The target was a type II toxin-antitoxin system YafQ family toxin from Prevotellaceae, possibly one domain of it.

Target sequence: MELKVTTQFKKDLKRYKHHVNLMNSLEIVLCRLQEEGEVAPEYLPHPLRGDYKDCMECHVMDDFLLIWFDKSEPVIKLLRLGSHAELFGKGKKK

Starting nanobody, numbered sequentially like the target: QVQLVESGGGLVQVGGSLRLSCVVSGSISRMDLMGWYRQAPGKRREMVADIIGDSATDYAGSVKGRFTISRDNAKKTSYLQMNNVKPEDTGVYYCRLESSDDYWGQGTQVTVSS

Every structure and binding outcome here came from computation rather than experiment.

The first candidate was Ser55Lys/Thr57Asn, in the binder's CDR2. Ser55 had hydrogen-bonded to target Gln34, and Thr57 had paired backbone to backbone with target strand residues Leu3 and Val5. After these mutations, the binder was predicted to bind far more loosely than its parent, the starting design. No reliable pose emerged. Threonine suits extended backbone better than asparagine, so the pairing may have suffered.

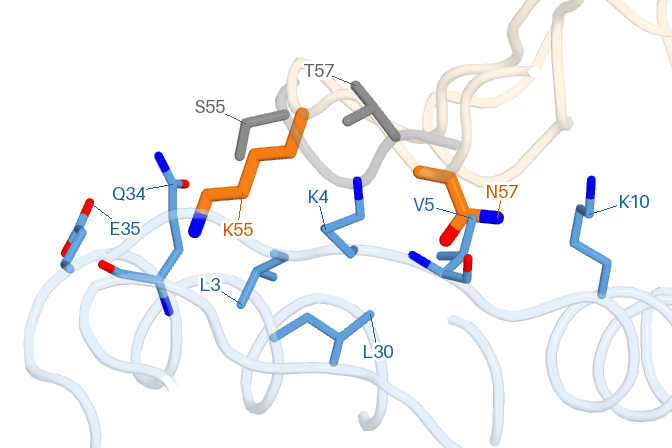
Ser55Lys/Thr57Asn overlaid on the parent's pose near target Leu3, Val5 and Gln34, with old side chains gray, new ones orange and target residues blue. These views use one predicted model apiece and draw its polar contacts as dashes; the discussion ignores those that don't recur across predictions.

Ala56Met/Ser99Asp changed the binder's Ala56, which rested on target Leu3, and Ser99 in CDR3, which grazed target Lys17. Following this change, the target was expected to be bound far worse than by the parent. The complex could not be modelled with confidence. Methionine may have been too long to sit beside the paired strands.

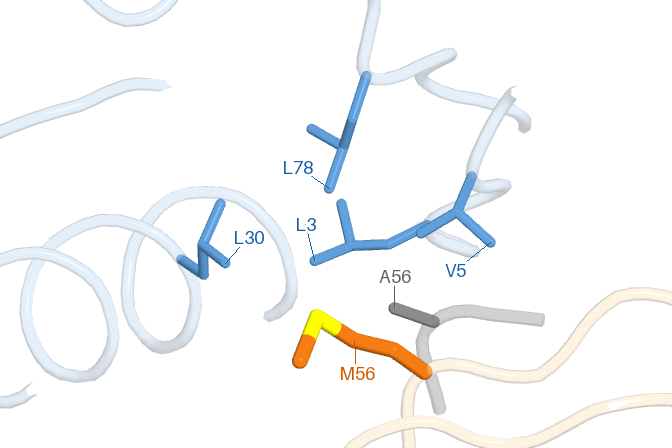
Ala56Met with target Leu3, Val5, Leu30 and Leu78.

Leu33Tyr/Ser55Pro replaced a CDR1 leucine lying against target Lys10 and the serine bonded to target Gln34. When it was applied, predicted binding went down. The binder docked differently, with Tyr33 on target Thr7 and Pro55 making no lasting contact. Either the bulky ring or proline's rigid backbone could have disfavored the original arrangement.

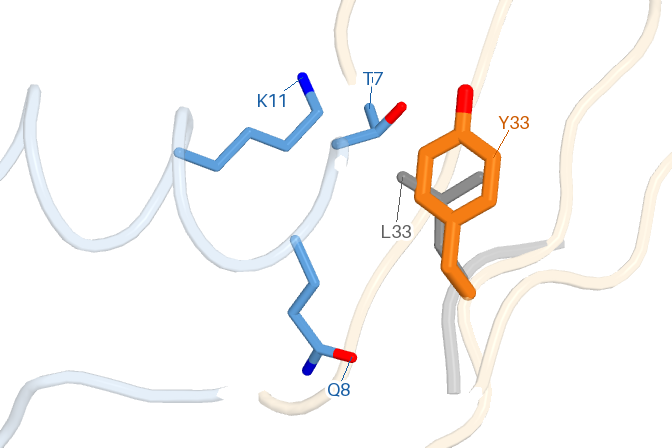
Leu33Tyr near target Thr7, Gln8 and Lys11, with the parent overlaid on the new pose.

Gly53Ile/Asp58Glu altered two CDR2 residues: Gly53 had no stable contact, and Asp58 formed a salt bridge with target Lys10. After these mutations, the binder was predicted to bind more tightly, and this candidate became the parent. Ile53 packed against target helix residues Leu30 and Cys31, while Glu58 kept the bridge and added a hydrogen bond to target Thr7. Added hydrophobic burial and the acid's longer reach could each have helped.

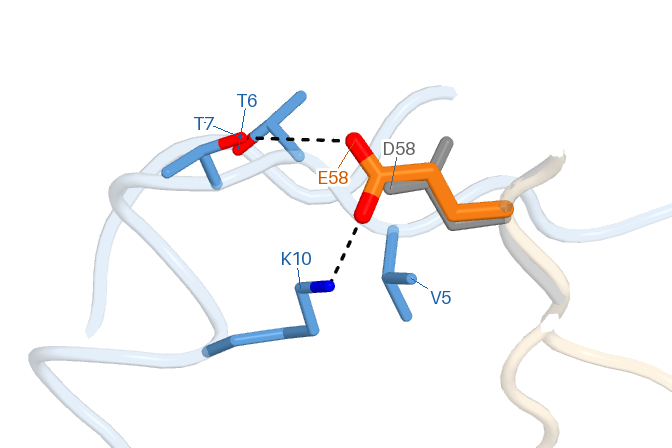
Asp58Glu with target Val5, Thr6, Thr7 and Lys10.

Ile53Thr/Ser55Thr/Thr57Val changed the new isoleucine on target Leu30 and Cys31, the serine bonded to target Gln34, and the strand-pairing threonine, which now also hydrogen-bonded to target Lys4. Following these mutations, the target was modelled as far less well bound than by the parent. Thr53 lost hold of the helix, Thr55 merely leaned on Gln34, and Val57 kept the pairing without the Lys4 bond. Backbone pairing alone apparently could not make up for these losses.

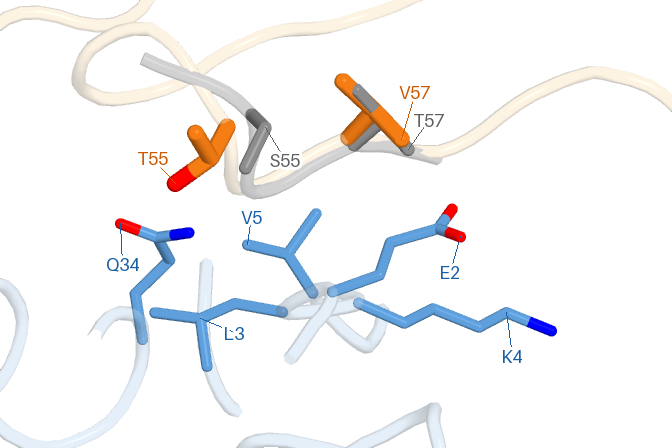
Ser55Thr/Thr57Val with target Leu3, Lys4, Val5 and Gln34.

Asp50Trp/Glu98Ser removed two binder acids: Asp50 formed a salt bridge with target Lys10, and Glu98 had a backbone hydrogen bond with target Lys17. When it was applied, computed binding fell sharply. No dependable pose was found. Losing negative charge opposite a lysine-rich helix was a plausible cause, as was tryptophan's bulk.

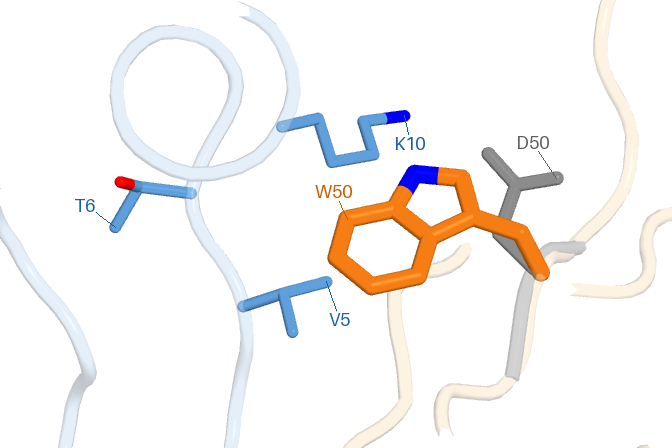
Asp50Trp overlaid on the parent's pose near target Val5, Thr6 and Lys10.

Met31Leu/Ala56Val changed the binder's Met31, which packed against target Leu26, Glu27 and Leu30 and had a backbone bond with Lys17, along with the alanine on target Leu3. After these mutations, the binder was expected to bind far more loosely. Leu31 traded Leu30 for target Met23, and Val56 touched target Leu3, Lys4 and Val5. However, binder Thr57 lost its backbone pairing and Ile53 left target Cys31. The branched valine may have wedged the strands apart.

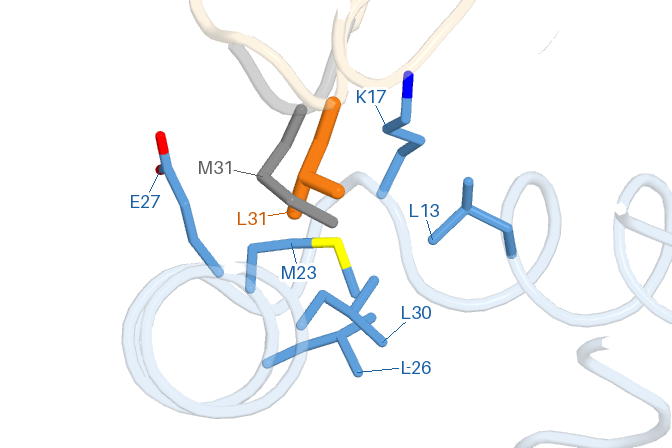
Met31Leu with target Met23, Leu26, Glu27 and Leu30.

Ile52Val/Asp54Ala/Ser55Asn reworked CDR2, where Ile52 lay against target Leu13 and both Asp54 and Ser55 hydrogen-bonded to target Gln34. Following this change, the target was predicted to be bound better than by the parent, and the candidate was carried forward. Val52 stayed on Leu13, Ala54 packed against target Leu30 with a backbone bond to Gln34, and Asn55 only brushed target Leu3.

The pose shifted too. Binder Arg30 gained target Met23 and Asn24, and Leu33 reached Leu13, while Met31 left target Lys17, Leu26 and Glu27. Smaller side chains at 52 and 54 may have let the loop settle against the hydrophobic surface, though no mutation was tested alone.

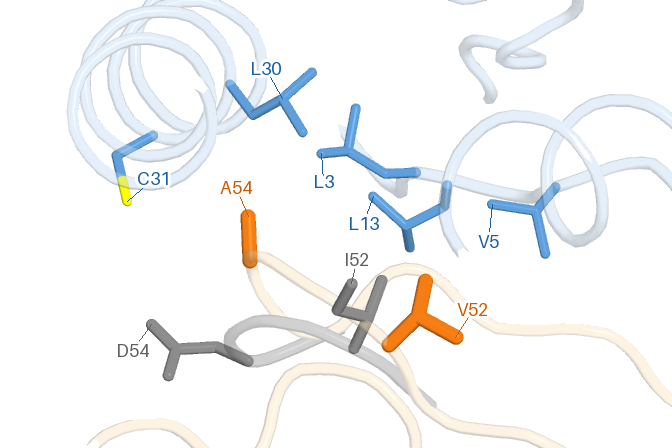
Ile52Val/Asp54Ala near target Val5, Leu13 and Leu30, with the parent overlaid on the new pose.

Ala54Phe changed only the binder alanine that touched target Leu30 and Gln34. When it was applied, predicted binding dropped steeply. The ring spread over target Glu27, Leu30, Cys31 and Gln34, but binder Arg30 lost target Met23 and Asn24, and Leu33 lost Leu13. The larger side chain seemed to gain local packing by levering CDR1 out of place.

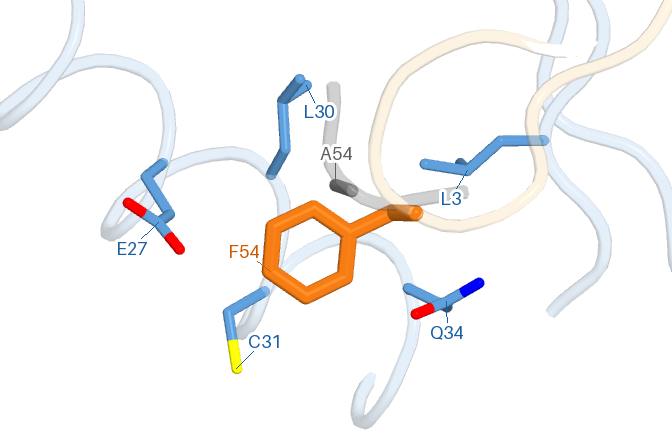
Ala54Phe with target Glu27, Leu30, Cys31 and Gln34.

Arg30Leu/Leu33Gly/Tyr59Gly began with the binder arginine that engaged target Met23 and Asn24 and formed a salt bridge with Glu27. Leu33 had covered target Leu13, Lys14 and Lys17, and Tyr59 had skimmed Lys4. After these mutations, the binder was predicted to bind far more loosely. Its placement became uncertain. CDR1 had probably lost both its polar and hydrophobic anchors, and the glycines may have loosened the fold.

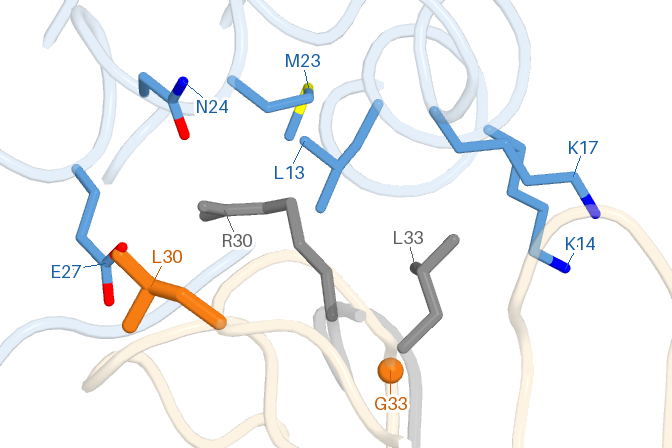
Arg30Leu/Leu33Gly overlaid on the parent's pose near target Leu13, Lys17, Met23 and Glu27.

Val52Asn/Ile53Ser/Ser99His replaced the valine on target Leu13, the isoleucine now nestled among target Leu13, Met23, Leu26, Glu27 and Leu30, and a serine with a backbone bond to target Lys17. Following this change, the target was expected to be bound far worse than by the parent. In a different pose, Asn52 bonded to target Gln8, Ser53 held nothing steadily and His99 grazed target Thr6. Polar side chains likely suited the greasy patch poorly.

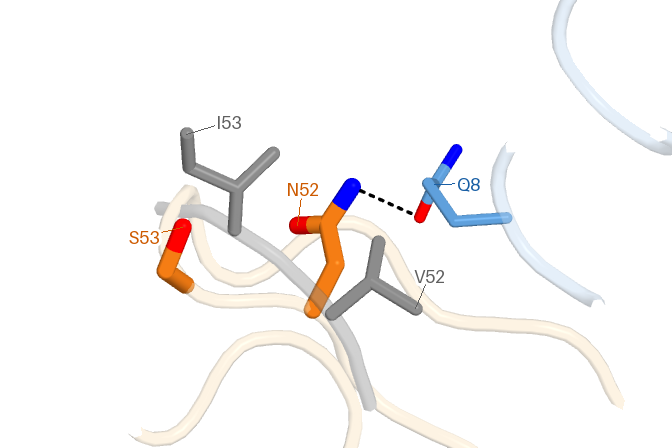
Val52Asn/Ile53Ser near target Gln8, with the parent overlaid on the new pose.

Glu98Asp shortened a CDR3 acid that lay against target Lys14 and formed a salt bridge with it. When it was applied, computed binding went up, making this candidate the parent. Asp98 bridged both Lys14 and target Lys17, packing against the latter, and binder Val52 gained target Val5. The shorter side chain apparently placed the same charge where both lysines could share it.

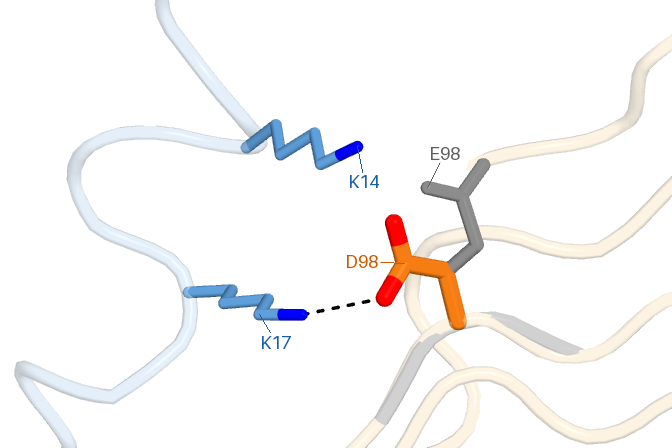
Glu98Asp with target Lys14 and Lys17.

Leu33Ile/Ala56Val/Ser100Tyr changed the leucine on target Leu13, Lys14 and Lys17, the alanine on target Leu3, and a CDR3 serine at the edge of target His18. After these mutations, the binder was modelled as binding far more loosely. Ile33 moved to target Lys10, Val56 spread over Leu3, Lys4 and Val5, and Tyr100 lay on Lys17 and His18. Despite gains such as a salt bridge from binder Asp32 to Lys17, Asp50 and Val52 lost packing and Thr57 lost its backbone bond to Leu3. Valine at 56 had again coincided with damaged pairing, suggesting crowding.

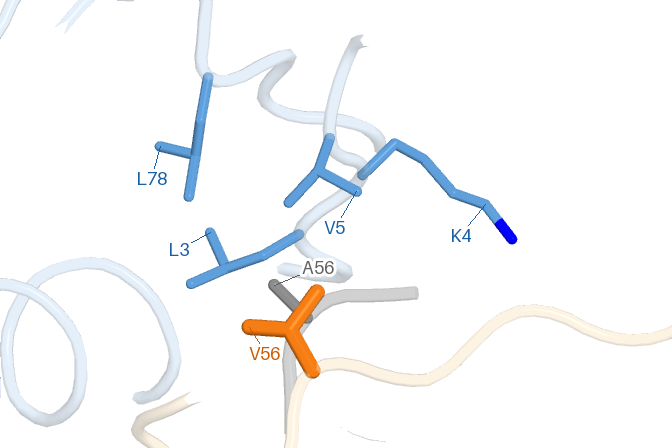
Ala56Val with target Leu3, Lys4, Val5 and Leu78.

Arg30Ala/Asp32Glu altered CDR1, where Arg30 held target Met23, Asn24 and Glu27, and Asp32 lightly touched target Leu13 and Met23. Following this change, the target was predicted to be bound far worse than by the parent. Binder Ala30 and Met31 packed against Glu27, Glu32 found no stable partner, and Leu33 came away from target Leu13, Lys14 and Lys17. The arginine's polar bonds may have been positioning the whole loop.

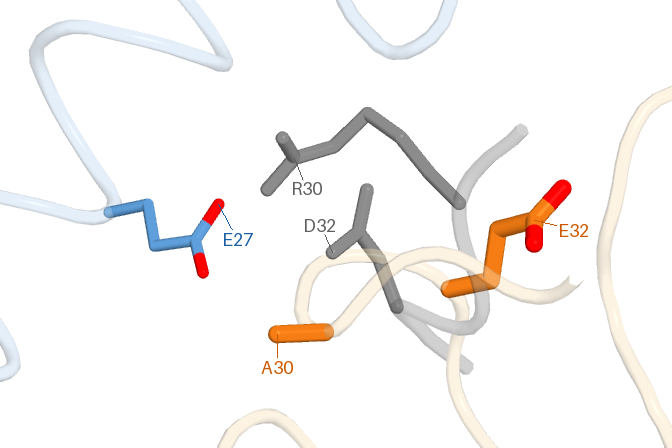
Arg30Ala/Asp32Glu near target Glu27, with the parent overlaid on the new pose.

Arg30Val/Leu33Val/Ala54Leu changed that same arginine, the leucine on target Leu13, Lys14 and Lys17, and the alanine on target Leu30. When it was applied, expected binding fell a long way. Val30 only brushed target Glu27 and Val33 only brushed Lys10, while Leu54 reached Leu30, Cys31 and Gln34. Binder Val52 lost target Leu13, Ile53 lost Met23, and Asp98 lost its Lys17 bridge. The valines were probably too short, and leucine at 54 may have displaced the binder as phenylalanine seemed to.

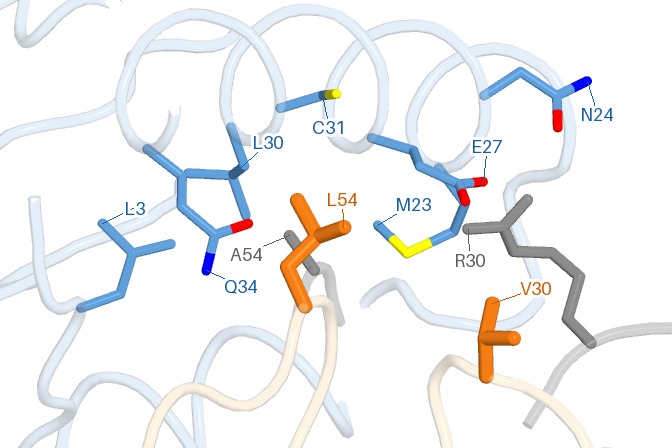
Arg30Val/Ala54Leu with target Glu27, Leu30, Cys31 and Gln34.

Asp50Arg/Glu58His replaced both binder acids bridging target Lys10, of which Glu58 also bonded to target Thr7. After these mutations, the binder was predicted to bind far more loosely. No trustworthy pose resulted. Lys10 would have lost its counter-charges and faced a repelling arginine.

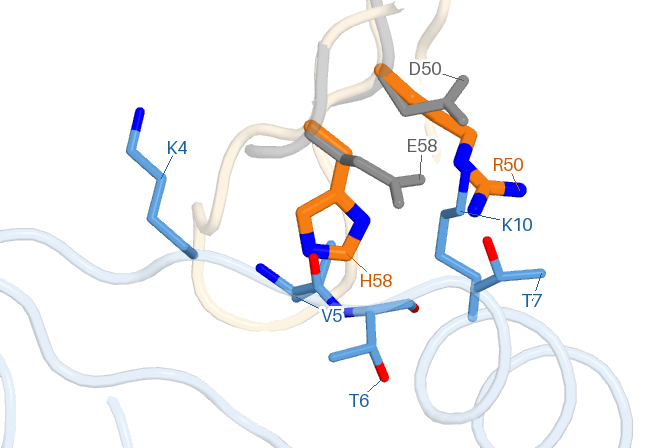
Asp50Arg/Glu58His overlaid on the parent's pose near target Thr7 and Lys10.

Leu33Ile/Asp50Tyr/Ile53Lys changed the leucine on target Leu13, Lys14 and Lys17, the aspartate on target Lys10, and the isoleucine in the hydrophobic patch. Following this change, the target was expected to be bound far worse than by the parent. The model settled on no convincing pose. Losing a salt bridge and putting a charge among the target's leucines were both likely costs.

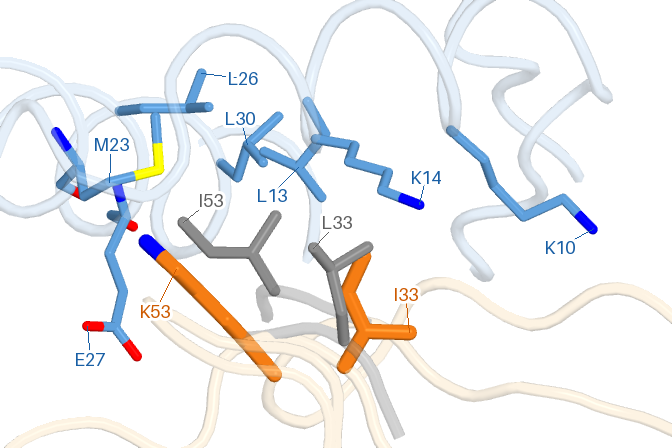
Leu33Ile/Ile53Lys overlaid on the parent's pose near target Leu13, Lys14, Leu26 and Leu30.

The best design overall was the Glu98Asp candidate, carrying Ile52Val/Gly53Ile/Asp54Ala/Ser55Asn/Asp58Glu/Glu98Asp. It had a confidently modelled interface and was predicted to bind far better than the starting design.

Its sequence: QVQLVESGGGLVQVGGSLRLSCVVSGSISRMDLMGWYRQAPGKRREMVADIVIANATEYAGSVKGRFTISRDNAKKTSYLQMNNVKPEDTGVYYCRLDSSDDYWGQGTQVTVSS

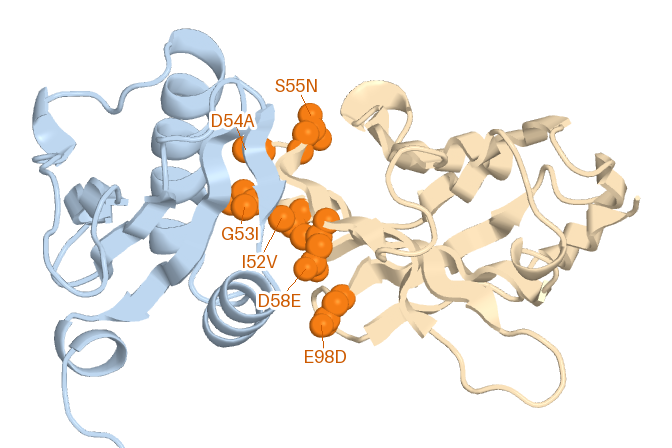
The whole final complex, with the target pale blue, the binder pale orange and side chains that differ from the start as orange spheres.

The predictions favored acids facing the target's lysines: binder Asp50 and Glu58 at Lys10, and Asp98 between Lys14 and Lys17. They favored aliphatic side chains on the hydrophobic surface, with binder Ile53 among target Leu13, Met23, Leu26 and Leu30, Val52 on Val5 and Leu13, and Leu33 across Leu13 and the neighboring lysines. Binder Arg30 held target Met23, Asn24 and Glu27, while Thr57 paired with the backbone of target Leu3 and Val5, flanked by small alanines at binder positions 54 and 56.

The predictions disfavored bulk at binder positions 54 and 56, polar or charged residues at 52 and 53, and replacing Arg30, Leu33 or the acids at Lys10. Only Ala54Phe and Glu98Asp were tested singly, so the other preferences were inferred from combinations. Throughout, extra local contact did not pay in the models when it came at the expense of the strand pairing or CDR1's grip.